The target is a MafI family immunity protein from Cyanophyceae.

Target sequence: MIDSKSVVDALNSALLSVCESLTESQIATIKEYIYVGEWGLALETLCSFLYEEDVNISHKSYKLIEQAGERLTIDNNTWKILESQIKV

Starting binder sequence: EEKKEEKSEDDEFSKLVHKVRKKYHKKRSEKLREAVKKLIEEAAKEEEDGEEDEEEVKEELHDLIEEIRKEVNSEYDEFLAKKLKEIEKELKN

The predicted pose of the binder on its target:
């Protein structure tokens, strides 16, 4: 029962919460994937950038990422790699 | 009195595995992004030429992306597994 607007809003919220830690090129890539309707790839790519760059994220940011992943019904290992990078 | 040498060696192994995982993860992500960029460009050209309607182009694009995503991830997982086994062998010797 997930509509496209709900998923896109969730992805954009997650992206905005961490975009200060990303390059303009990385942000543009994720936005392009969202625009063409590749929402699973968009979230996976966001998580990969944060993981690869050792970005520490807030608990709130992690929850936004998790919520987007759950709405997309994708494998939770996609974002669970970030658990060790949550700010305490 | 913090003395356990085993603890120090495990820390160094963990750091090496971490670096290797991130290095290969980054290589995989770069390869995937390059391939996807080409697919998106090709889909945009097909839509512009009017050969197929927008919804058919998007469905074909999605299928192609999922196929390449699966293949790249599988290939990368194999490379990583082999590299980690090599590191494990070296530390046992």
């Amino acid at each position: 029962m997930i509509d496209s607007k709900s998923v896109v809003d969730a992805l954009n919220s997650a992206l905005l919460s961490v975009c200060e830690s990303l390059t303009e090129s990385q942000i543009a890539t994720i936005k392009e994937y969202i625009y063409v309707g590749e929402w699973g790839l968009a979230l996976e790519t966001l998580c990969s950038f944060l993981y690869e760059e050792d970005v520490n994220i807030s608990h709130k940011s992690y929850k936004l990422i998790e919520q987007a992943g759950e709405r997309l019904t994708i494998d939770n290992n996609t974002w669970k790699i970030l658990e060790s990078q949550i700010k305490v | 009195e913090e003395k356990k040498e085993e603890k120090s060696e495990d820390d160094e192994f963990s750091k090496l595995v971490h670096k290797v995982r991130k290095k290969y993860h980054k290589k995989r992500s770069e390869k995937l992004r390059e391939a996807v960029k080409k697919l998106i460009e090709e889909a945009a050209k097909e839509e512009e030429d009017g050969e197929e309607d927008e919804e058919e182009v998007k469905e074909e694009l999605h299928d192609l992306i999922e196929e390449i995503r699966k293949e790249v991830n599988s290939e990368y997982d194999e490379f990583l597994a082999k590299k980690l086994k090599e590191i494990e062998k070296e530390l046992k010797n």

All structures and binding outcomes here are computed predictions, not measurements.

## Trial 1: Positions 2, 36 and 73

The binder's edits are Glu2 to Leu and Val36 to Ala in its first helix, and Asn73 to Arg in its second. Glu2 has no lasting target contact, Val36 packs against the target's Tyr33 and Leu41, and Asn73 grazes its Glu44.

With these edits, the binder is predicted to bind more avidly, and this becomes the working design. Arg73 forms a salt bridge with the target's Asp75, while Leu2 stays uninvolved. Ala36 keeps Tyr33 but leaves Leu41, which the binder's Leu32 and Ile65 now touch. The new charge pair and the repacking may both help.

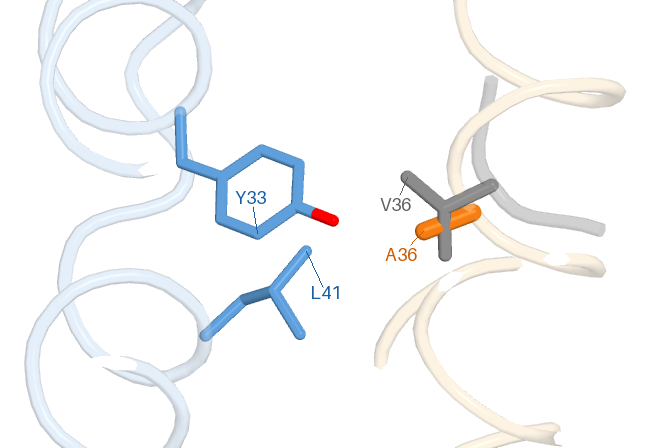
Val36 to Ala near the target's Tyr33 and Leu41, with the old side chain gray, the new one orange and target residues blue. Throughout, dashed lines are the polar contacts of just the one model drawn; some don't hold up in repeat predictions, and the text doesn't count them.

## Trial 2: Positions 21, 69 and 73

Arg21 goes to Met, Arg69 to Val and Arg73 to Tyr. On the target, Arg21 brushes Tyr51, Arg69 lies against Gly40 and Leu41 while pairing with Glu44, and Arg73 pairs with Asp75.

The variant behaves as a badly compromised binder in the prediction, with no reliable placement. Neither replacement in the second helix can form a salt bridge, a likely cost on this acidic surface.

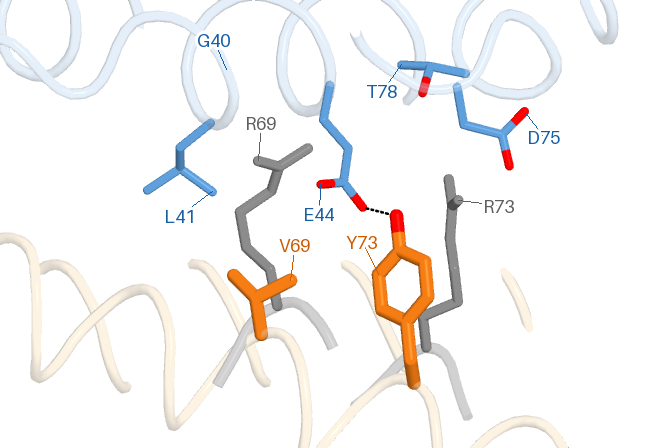
Arg73 to Tyr and Arg69 to Val, with the target's Leu41, Glu44 and Asp75.

## Trial 3: Positions 22, 61, 65 and 69

The edits are Lys22 to Gln, Leu61 to Pro, Ile65 to Gln and Arg69 to Glu. Lys22 pairs with the target's Asp54 and hydrogen-bonds to its Gln85 and Tyr51 backbone. Leu61 skims the target's Glu38, Ile65 packs on Glu38 and Leu41, and Arg69 pairs with Glu44.

Much of the predicted affinity is lost, and the docking becomes uncertain. Both salt bridges lose their positive partner, and proline may distort the second helix.

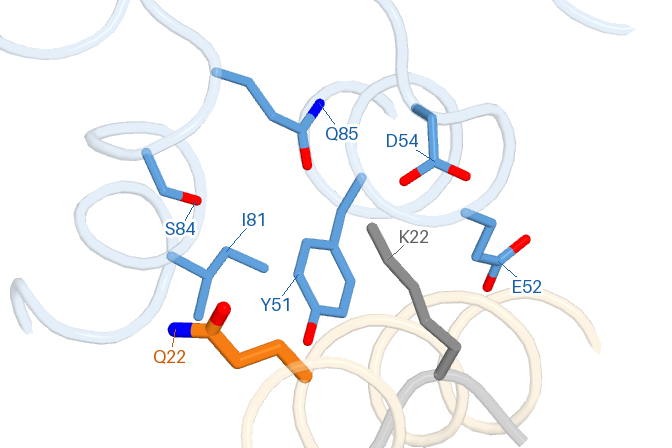
Lys22 to Gln, overlaid on the earlier pose, with the target's Tyr51, Asp54 and Gln85.

## Trial 4: Positions 26, 65 and 69

Lys26 becomes Leu, Ile65 becomes Val and Arg69 becomes Phe. The old residues rest on the target's Glu52, its Glu38 and Leu41, and its Gly40, Leu41 and Glu44, respectively.

For predicted binding, the edits are very harmful, leaving no dependable model of the complex. Hydrophobic side chains probably make poor substitutes for positive ones beside glutamates, and valine has less reach than isoleucine.

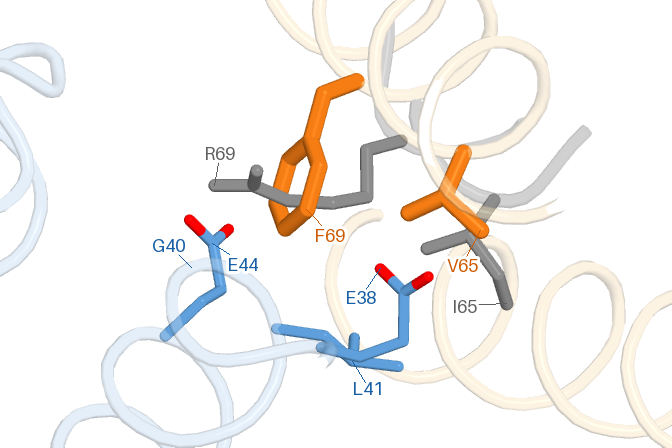
Arg69 to Phe and Ile65 to Val, with the target's Glu38, Leu41 and Glu44.

## Trial 5: Positions 33, 69 and 73

Here the edits are Arg33 to Ala, Arg69 to Glu and Arg73 to Lys. Arg33 packs on the target's Thr45 and Phe49, while the other arginines pair with its Glu44 and Asp75.

The model suggests this binder may well bind far less avidly. Ala33 only grazes the target's Thr29 and Tyr33, and Glu69 sits near its Glu38 and Glu44. Lys73 switches to Glu44, which apparently cannot offset the charge repulsion and lost packing.

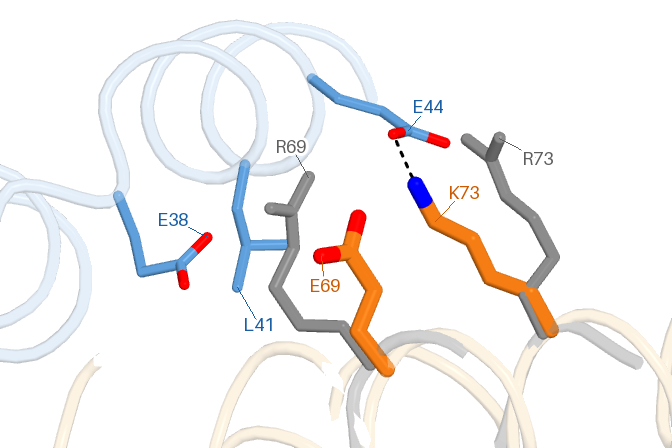
Arg69 to Glu and Arg73 to Lys, with the old binder overlaid on the new pose, near the target's Glu38, Leu41 and Glu44.

## Trial 6: Positions 36, 61 and 65

Ala36 goes to Thr, Leu61 to Gly and Ile65 to Gly. Ala36 touches the target's Tyr33, Leu61 barely reaches its Glu38, and Ile65 covers Glu38 and Leu41.

The variant is predicted to be a much poorer binder and has no convincing pose. Glycine offers no side chain for packing, and two of them a turn apart probably loosen the helix.

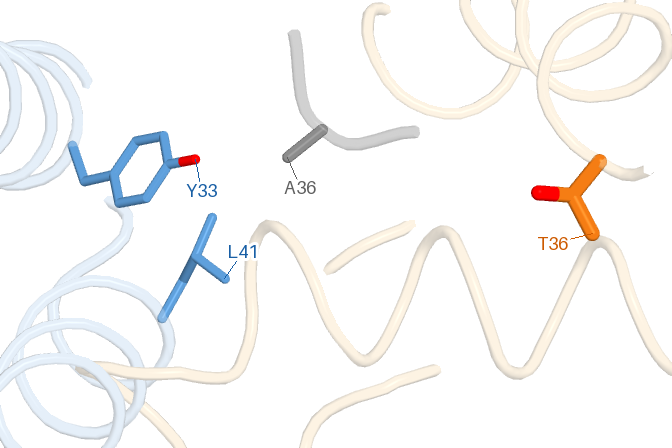
Ala36 to Thr, overlaid on the earlier pose, with the target's Tyr33 and Leu41.

## Trial 7: Positions 22, 25, 40 and 65

The edits are Lys22 to Tyr, His25 to Thr, Ile40 to Arg and Ile65 to Met. On the target, Lys22 engages Tyr51, Asp54 and Gln85, and His25 packs on Ser48, Tyr51, Glu52 and Ile81. Ile40 meets the target's Tyr33 and Val36, and Ile65 its Glu38 and Leu41.

As a result, computed affinity falls sharply, and no trustworthy pose emerges. Losing the charge opposite Asp54 and adding one at a hydrophobic patch are both plausible causes.

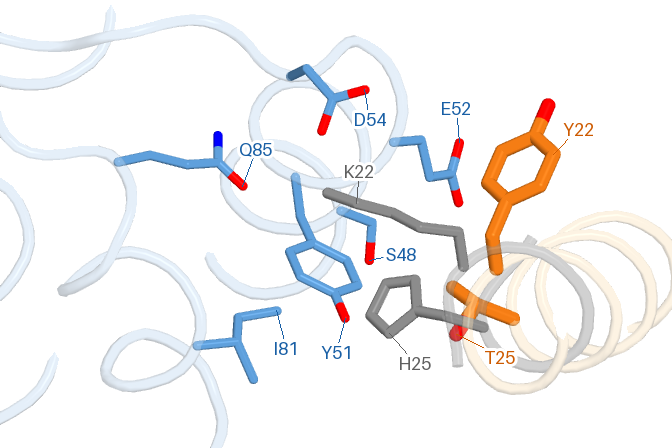
Lys22 to Tyr and His25 to Thr, overlaid on the earlier pose, with the target's Tyr51, Glu52 and Asp54.

## Trial 8: Positions 29, 61, 65 and 69

Ser29 becomes Lys, Leu61 becomes Arg, Ile65 becomes Thr and Arg69 becomes Leu. Ser29 hydrogen-bonds to the target's Glu52. The other three line the target's Glu38 to Glu44 stretch.

The combination is very damaging to predicted binding, and the binder cannot be placed reliably. Positive charge added elsewhere does not seem to replace Arg69's salt bridge and Ile65's packing.

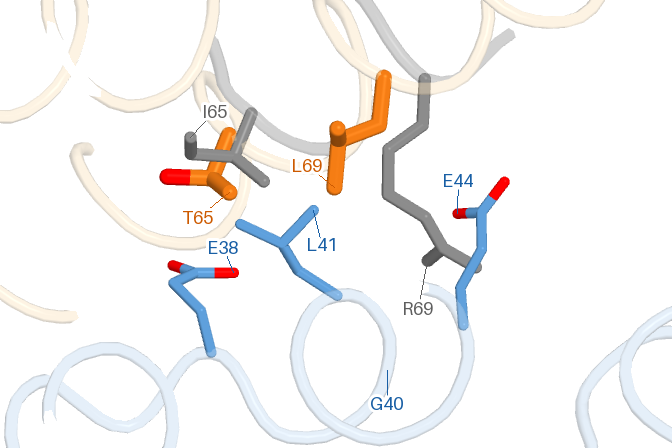
Arg69 to Leu and Ile65 to Thr, overlaid on the earlier pose, with the target's Glu38, Leu41 and Glu44.

## Trial 9: Positions 25, 26 and 69

His25 goes to Tyr, Lys26 to Arg and Arg69 to Leu. His25 lies against the target's Ser48, Tyr51, Glu52 and Ile81, Lys26 touches its Glu52, and Arg69 pairs with its Glu44.

With these edits, the binder is expected to bind much less avidly. Tyr25 hydrogen-bonds to the target's Ser48, and Arg26 forms a salt bridge with Glu52. Leu69, however, merely packs on Glu44. That lost charge pair is a likely cost, even though the binder's Arg28 now bridges to Glu44.

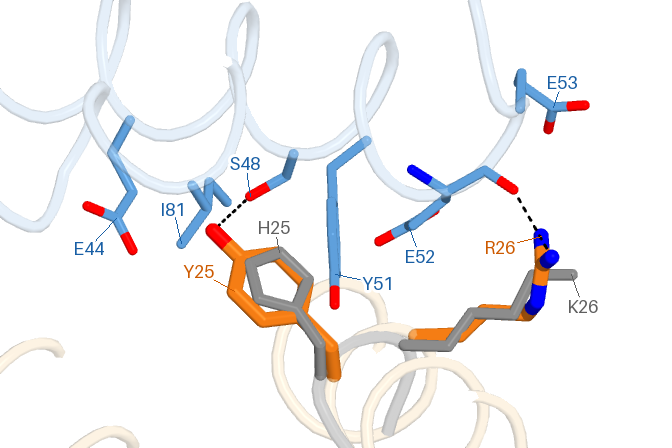
His25 to Tyr and Lys26 to Arg, with the target's Ser48, Tyr51 and Glu52.

## Trial 10: Positions 29, 62, 69 and 73

The edits are Ser29 to Arg, His62 to Lys, Arg69 to Val and Arg73 to Lys. Ser29 and His62 hydrogen-bond to the target's Glu52 and Glu38, and the arginines pair with its Glu44 and Asp75.

The variant is modelled as a severely weakened binder, with its position unresolved. Valine cannot pair with Glu44, and the longer side chains at 29 and 62 may fit poorly despite their suitable charge.

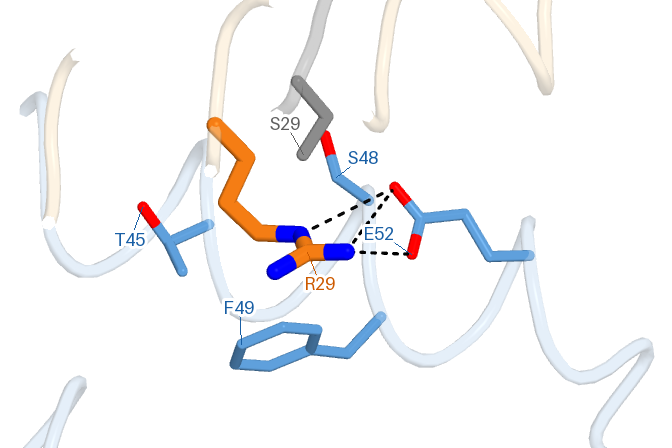
Ser29 to Arg, with the target's Ser48, Phe49 and Glu52.

## Trial 11: Positions 32, 33 and 69

Leu32 becomes Tyr, Arg33 becomes Gln and Arg69 becomes Phe. Leu32 packs on the target's Leu41, Arg33 on its Thr45 and Phe49, and Arg69 pairs with its Glu44.

Predicted affinity drops steeply, and no credible docking remains. The new aromatic rings may crowd Leu41, while both arginines' charges disappear.

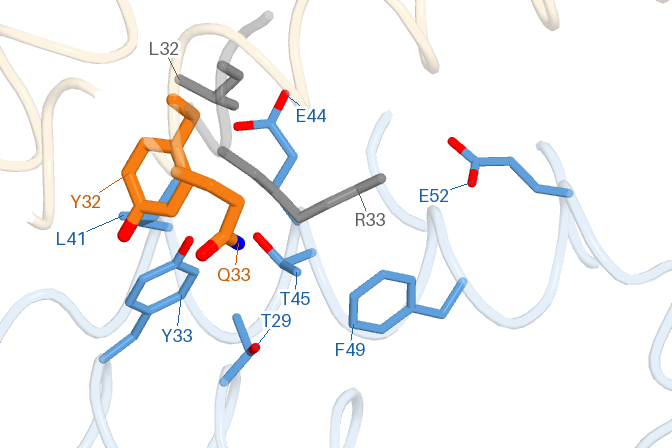
Arg33 to Gln and Leu32 to Tyr, overlaid on the earlier pose, with the target's Leu41, Thr45 and Phe49.

## Trial 12: Positions 33, 61 and 73

Arg33 goes to Asp, Leu61 to Met and Arg73 to Leu. On the target, Arg33 rests on Thr45 and Phe49, Leu61 brushes Glu38, and Arg73 pairs with Asp75.

The edits do great harm to computed binding. Asp33 hydrogen-bonds to the target's Tyr33 and Met61 packs on its Val36, but Leu73 makes no lasting contact. The binder's Ile65 and Arg69 also come off the target's Leu41. The new contacts seem a poor trade for the lost packing and salt bridge.

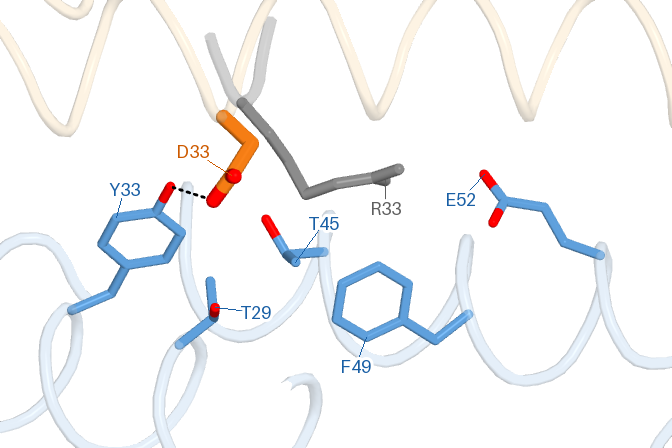
Arg33 to Asp, with the target's Tyr33, Thr45 and Phe49.

## Trial 13: Positions 18, 32, 40 and 65

The edits are His18 to Ile, Leu32 to Thr, Ile40 to Val and Ile65 to Val. His18 barely meets the target's Asp54. Leu32 and Ile65 pack on its Leu41, and Ile40 on its Tyr33 and Val36.

This binder may well bind far more weakly, according to the prediction, which gives no firm pose. Shortening three hydrophobic side chains together probably leaves gaps at the interface.

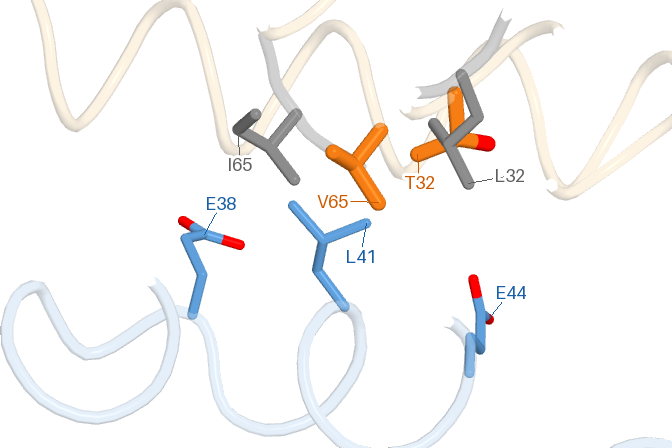
Ile65 to Val and Leu32 to Thr, with the target's Glu38, Leu41 and Glu44.

## Trial 14: Positions 32, 33 and 36

Leu32 becomes Thr, Arg33 becomes Lys and Ala36 becomes Leu. They start against the target's Leu41, its Thr45 and Phe49, and its Tyr33, respectively.

The variant comes out as a greatly impaired binder in the model, with uncertain placement. Charge is unchanged, so shape is the likelier issue: leucine may overfill position 36, and lysine lacks arginine's flat tip for packing.

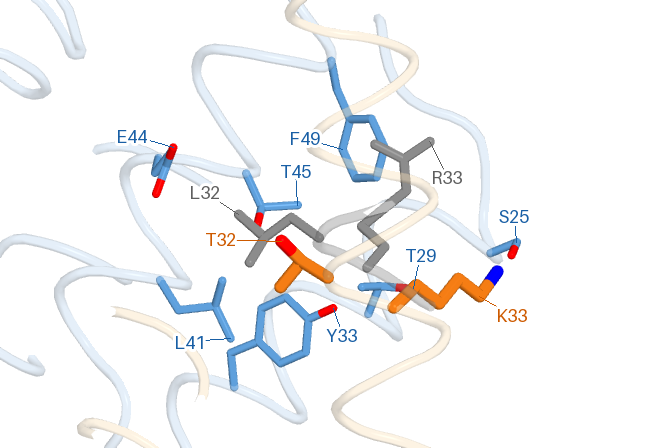
Arg33 to Lys and Leu32 to Thr, overlaid on the earlier pose, with the target's Leu41, Thr45 and Phe49.

## Trial 15: Positions 21, 26, 61 and 69

The edits are Arg21 to His, Lys26 to Arg, Leu61 to Arg and Arg69 to Lys. Arg21 and Leu61 skim the target's Tyr51 and Glu38, Lys26 touches its Glu52, and Arg69 packs on its Gly40 and Leu41 while pairing with Glu44.

Predicted affinity is neither appreciably gained nor lost, so the working design stays. His21 hydrogen-bonds to Tyr51, Arg26 pairs with the target's Glu53, and Arg61 with Glu38. Lys69 keeps the Glu44 salt bridge but leaves Gly40 and Leu41, so gains and losses may cancel.

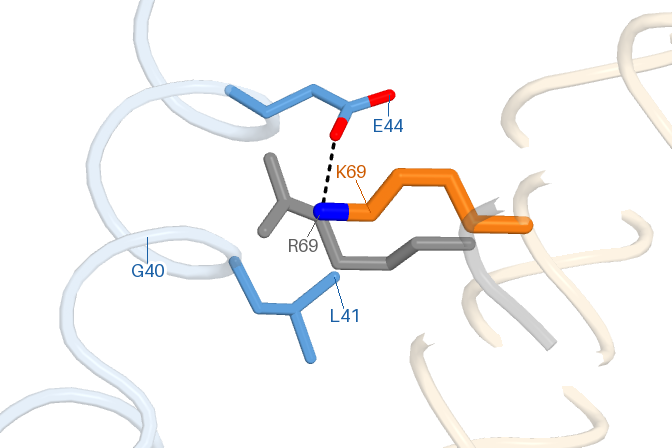
Arg69 to Lys, with the target's Gly40, Leu41 and Glu44.

## Trial 16: Positions 25, 26, 32 and 79

His25 goes to Ser, Lys26 to Arg, Leu32 to Ile and Phe79 to Leu. On the target, His25 packs on Ser48, Tyr51, Glu52 and Ile81, Lys26 on Glu52, and Leu32 on Leu41. Phe79 has no lasting target contact.

For predicted binding, the edits are beneficial, and all four enter the working design. Ser25 and Arg26 both hydrogen-bond to Glu52, and the binder's His18 now bonds to the target's Asp54. Ile32 only grazes the target, and Leu79 stays clear. The richer bonding around Glu52 is a plausible reason, though no edit is tested alone.

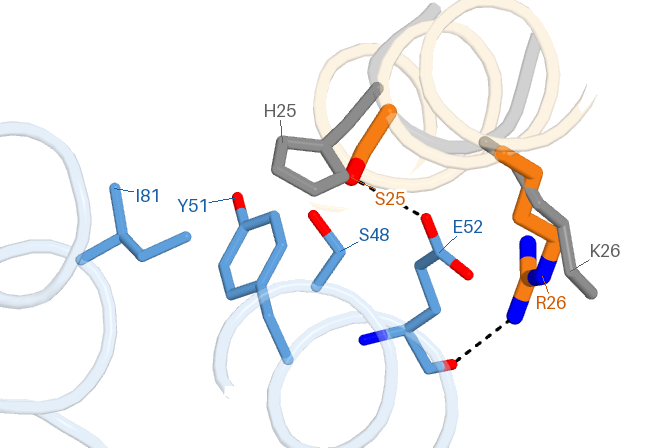
His25 to Ser and Lys26 to Arg, with the target's Ser48, Tyr51 and Glu52.

## Trial 17: Positions 26, 40, 61 and 69

The edits are Arg26 to Lys, Ile40 to His, Leu61 to Phe and Arg69 to Lys. Arg26 hydrogen-bonds to the target's Glu52, Ile40 packs on its Tyr33 and Val36, Leu61 brushes its Glu38, and Arg69 spans its Gly40, Leu41 and Glu44.

With these edits, the binder is predicted to bind far less avidly. Phe61 packs on Glu38, but Lys26 loses the hydrogen bonds, His40 loses steady contact, and Lys69 keeps only the salt bridge. Since Lys69 is tolerated in trial 15, the losses at 26 and 40 are the stronger suspects.

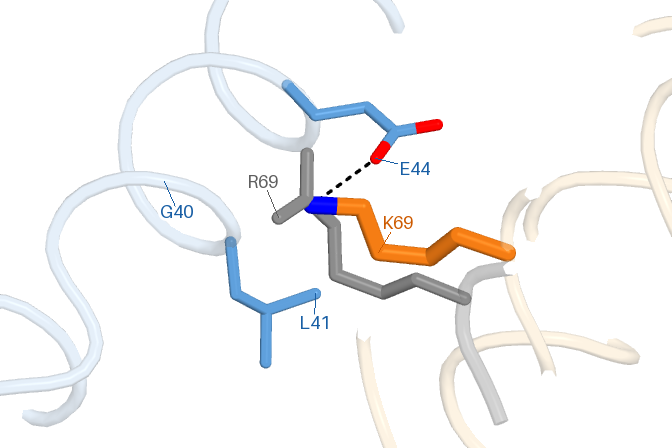
Arg69 to Lys, near the target's Gly40, Leu41 and Glu44.

## Trial 18: Positions 28, 62 and 69

Arg28 becomes Gln, His62 becomes Asp and Arg69 becomes Tyr. Arg28 just reaches the target's Ser48, His62 hydrogen-bonds to its Glu38, and Arg69 pairs with its Glu44.

The variant is computed to be a far weaker binder and lacks a reliable pose. Asp62 would probably repel Glu38, and tyrosine cannot balance Glu44's charge.

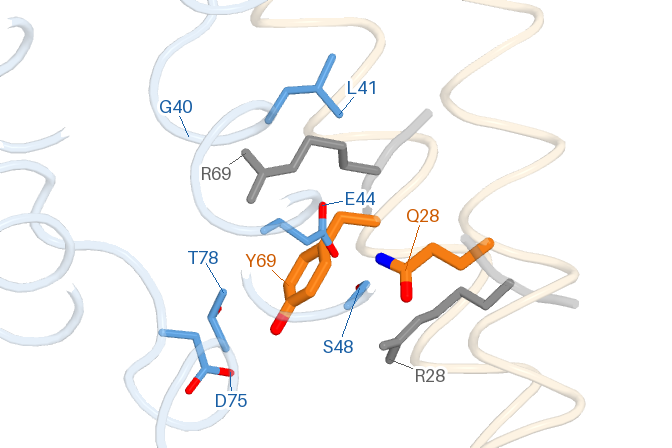
Arg69 to Tyr and Arg28 to Gln, overlaid on the earlier pose, with the target's Leu41, Glu44 and Ser48.

## Trial 19: Positions 40, 62, 69 and 73

The edits are Ile40 to Leu, His62 to Asn, Arg69 to Leu and Arg73 to Lys. Ile40 packs on the target's Tyr33 and Val36, His62 bonds to its Glu38, and the arginines pair with its Glu44 and Asp75.

A large share of predicted affinity is lost, and the binder's placement is unclear. Leu69 removes a salt bridge, making it a likely contributor, though the milder edits may add to the damage.

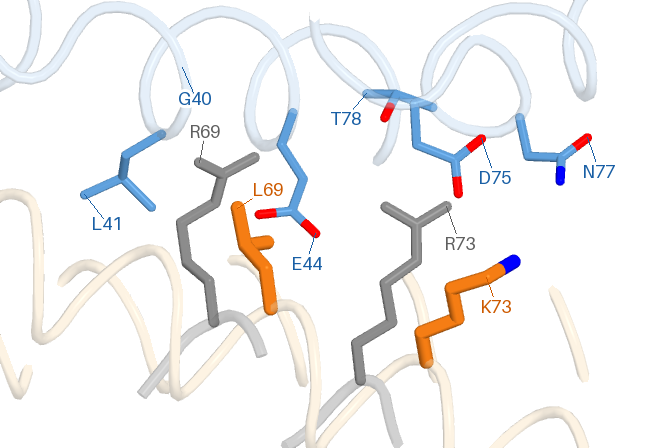
Arg69 to Leu and Arg73 to Lys, overlaid on the earlier pose, with the target's Leu41, Glu44 and Asp75.

## What the target wants

The best design comes from trial 16 and is predicted to bind far better than the start, with a confidently modelled interface. It carries Glu2 to Leu, His25 to Ser, Lys26 to Arg, Leu32 to Ile, Val36 to Ala, Asn73 to Arg and Phe79 to Leu.

Final binder sequence: ELKKEEKSEDDEFSKLVHKVRKKYSRKRSEKIREAAKKLIEEAAKEEEDGEEDEEEVKEELHDLIEEIRKEVRSEYDELLAKKLKEIEKELKN

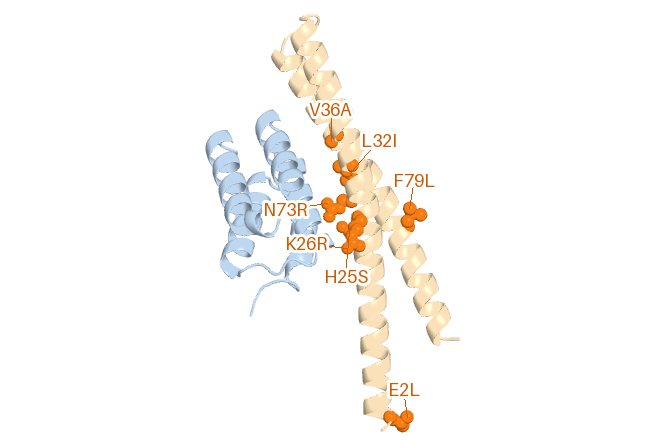
The final complex, with the target pale blue, the binder pale orange and side chains that differ from the start as orange spheres.

The predictions favor a binder that answers the target's acidic residues with positive charges and hydrogen bonds. On the first helix, Lys22 meets the target's Asp54 and Tyr51, while Ser25, Arg26 and Ser29 surround its Glu52. On the second, His62 bonds to the target's Glu38, Arg69 pairs with its Glu44, and Arg73 with its Asp75. Every variant without a positive charge at 69 is predicted to bind far worse.

Between those polar sites, the predictions favor closely fitted packing: the binder's Arg33 on the target's Phe49, a small Ala36 on its Tyr33, Ile40 on its Tyr33 and Val36, and Ile65 on its Leu41. Every variant replacing Arg33, Ile40 or Ile65 fares much worse in the models, though always alongside other edits.

The predictions argue against acidic residues at binder positions 33, 62 and 69, long side chains at 29, glycine or proline in the second helix, and trading salt bridges for hydrophobic bulk.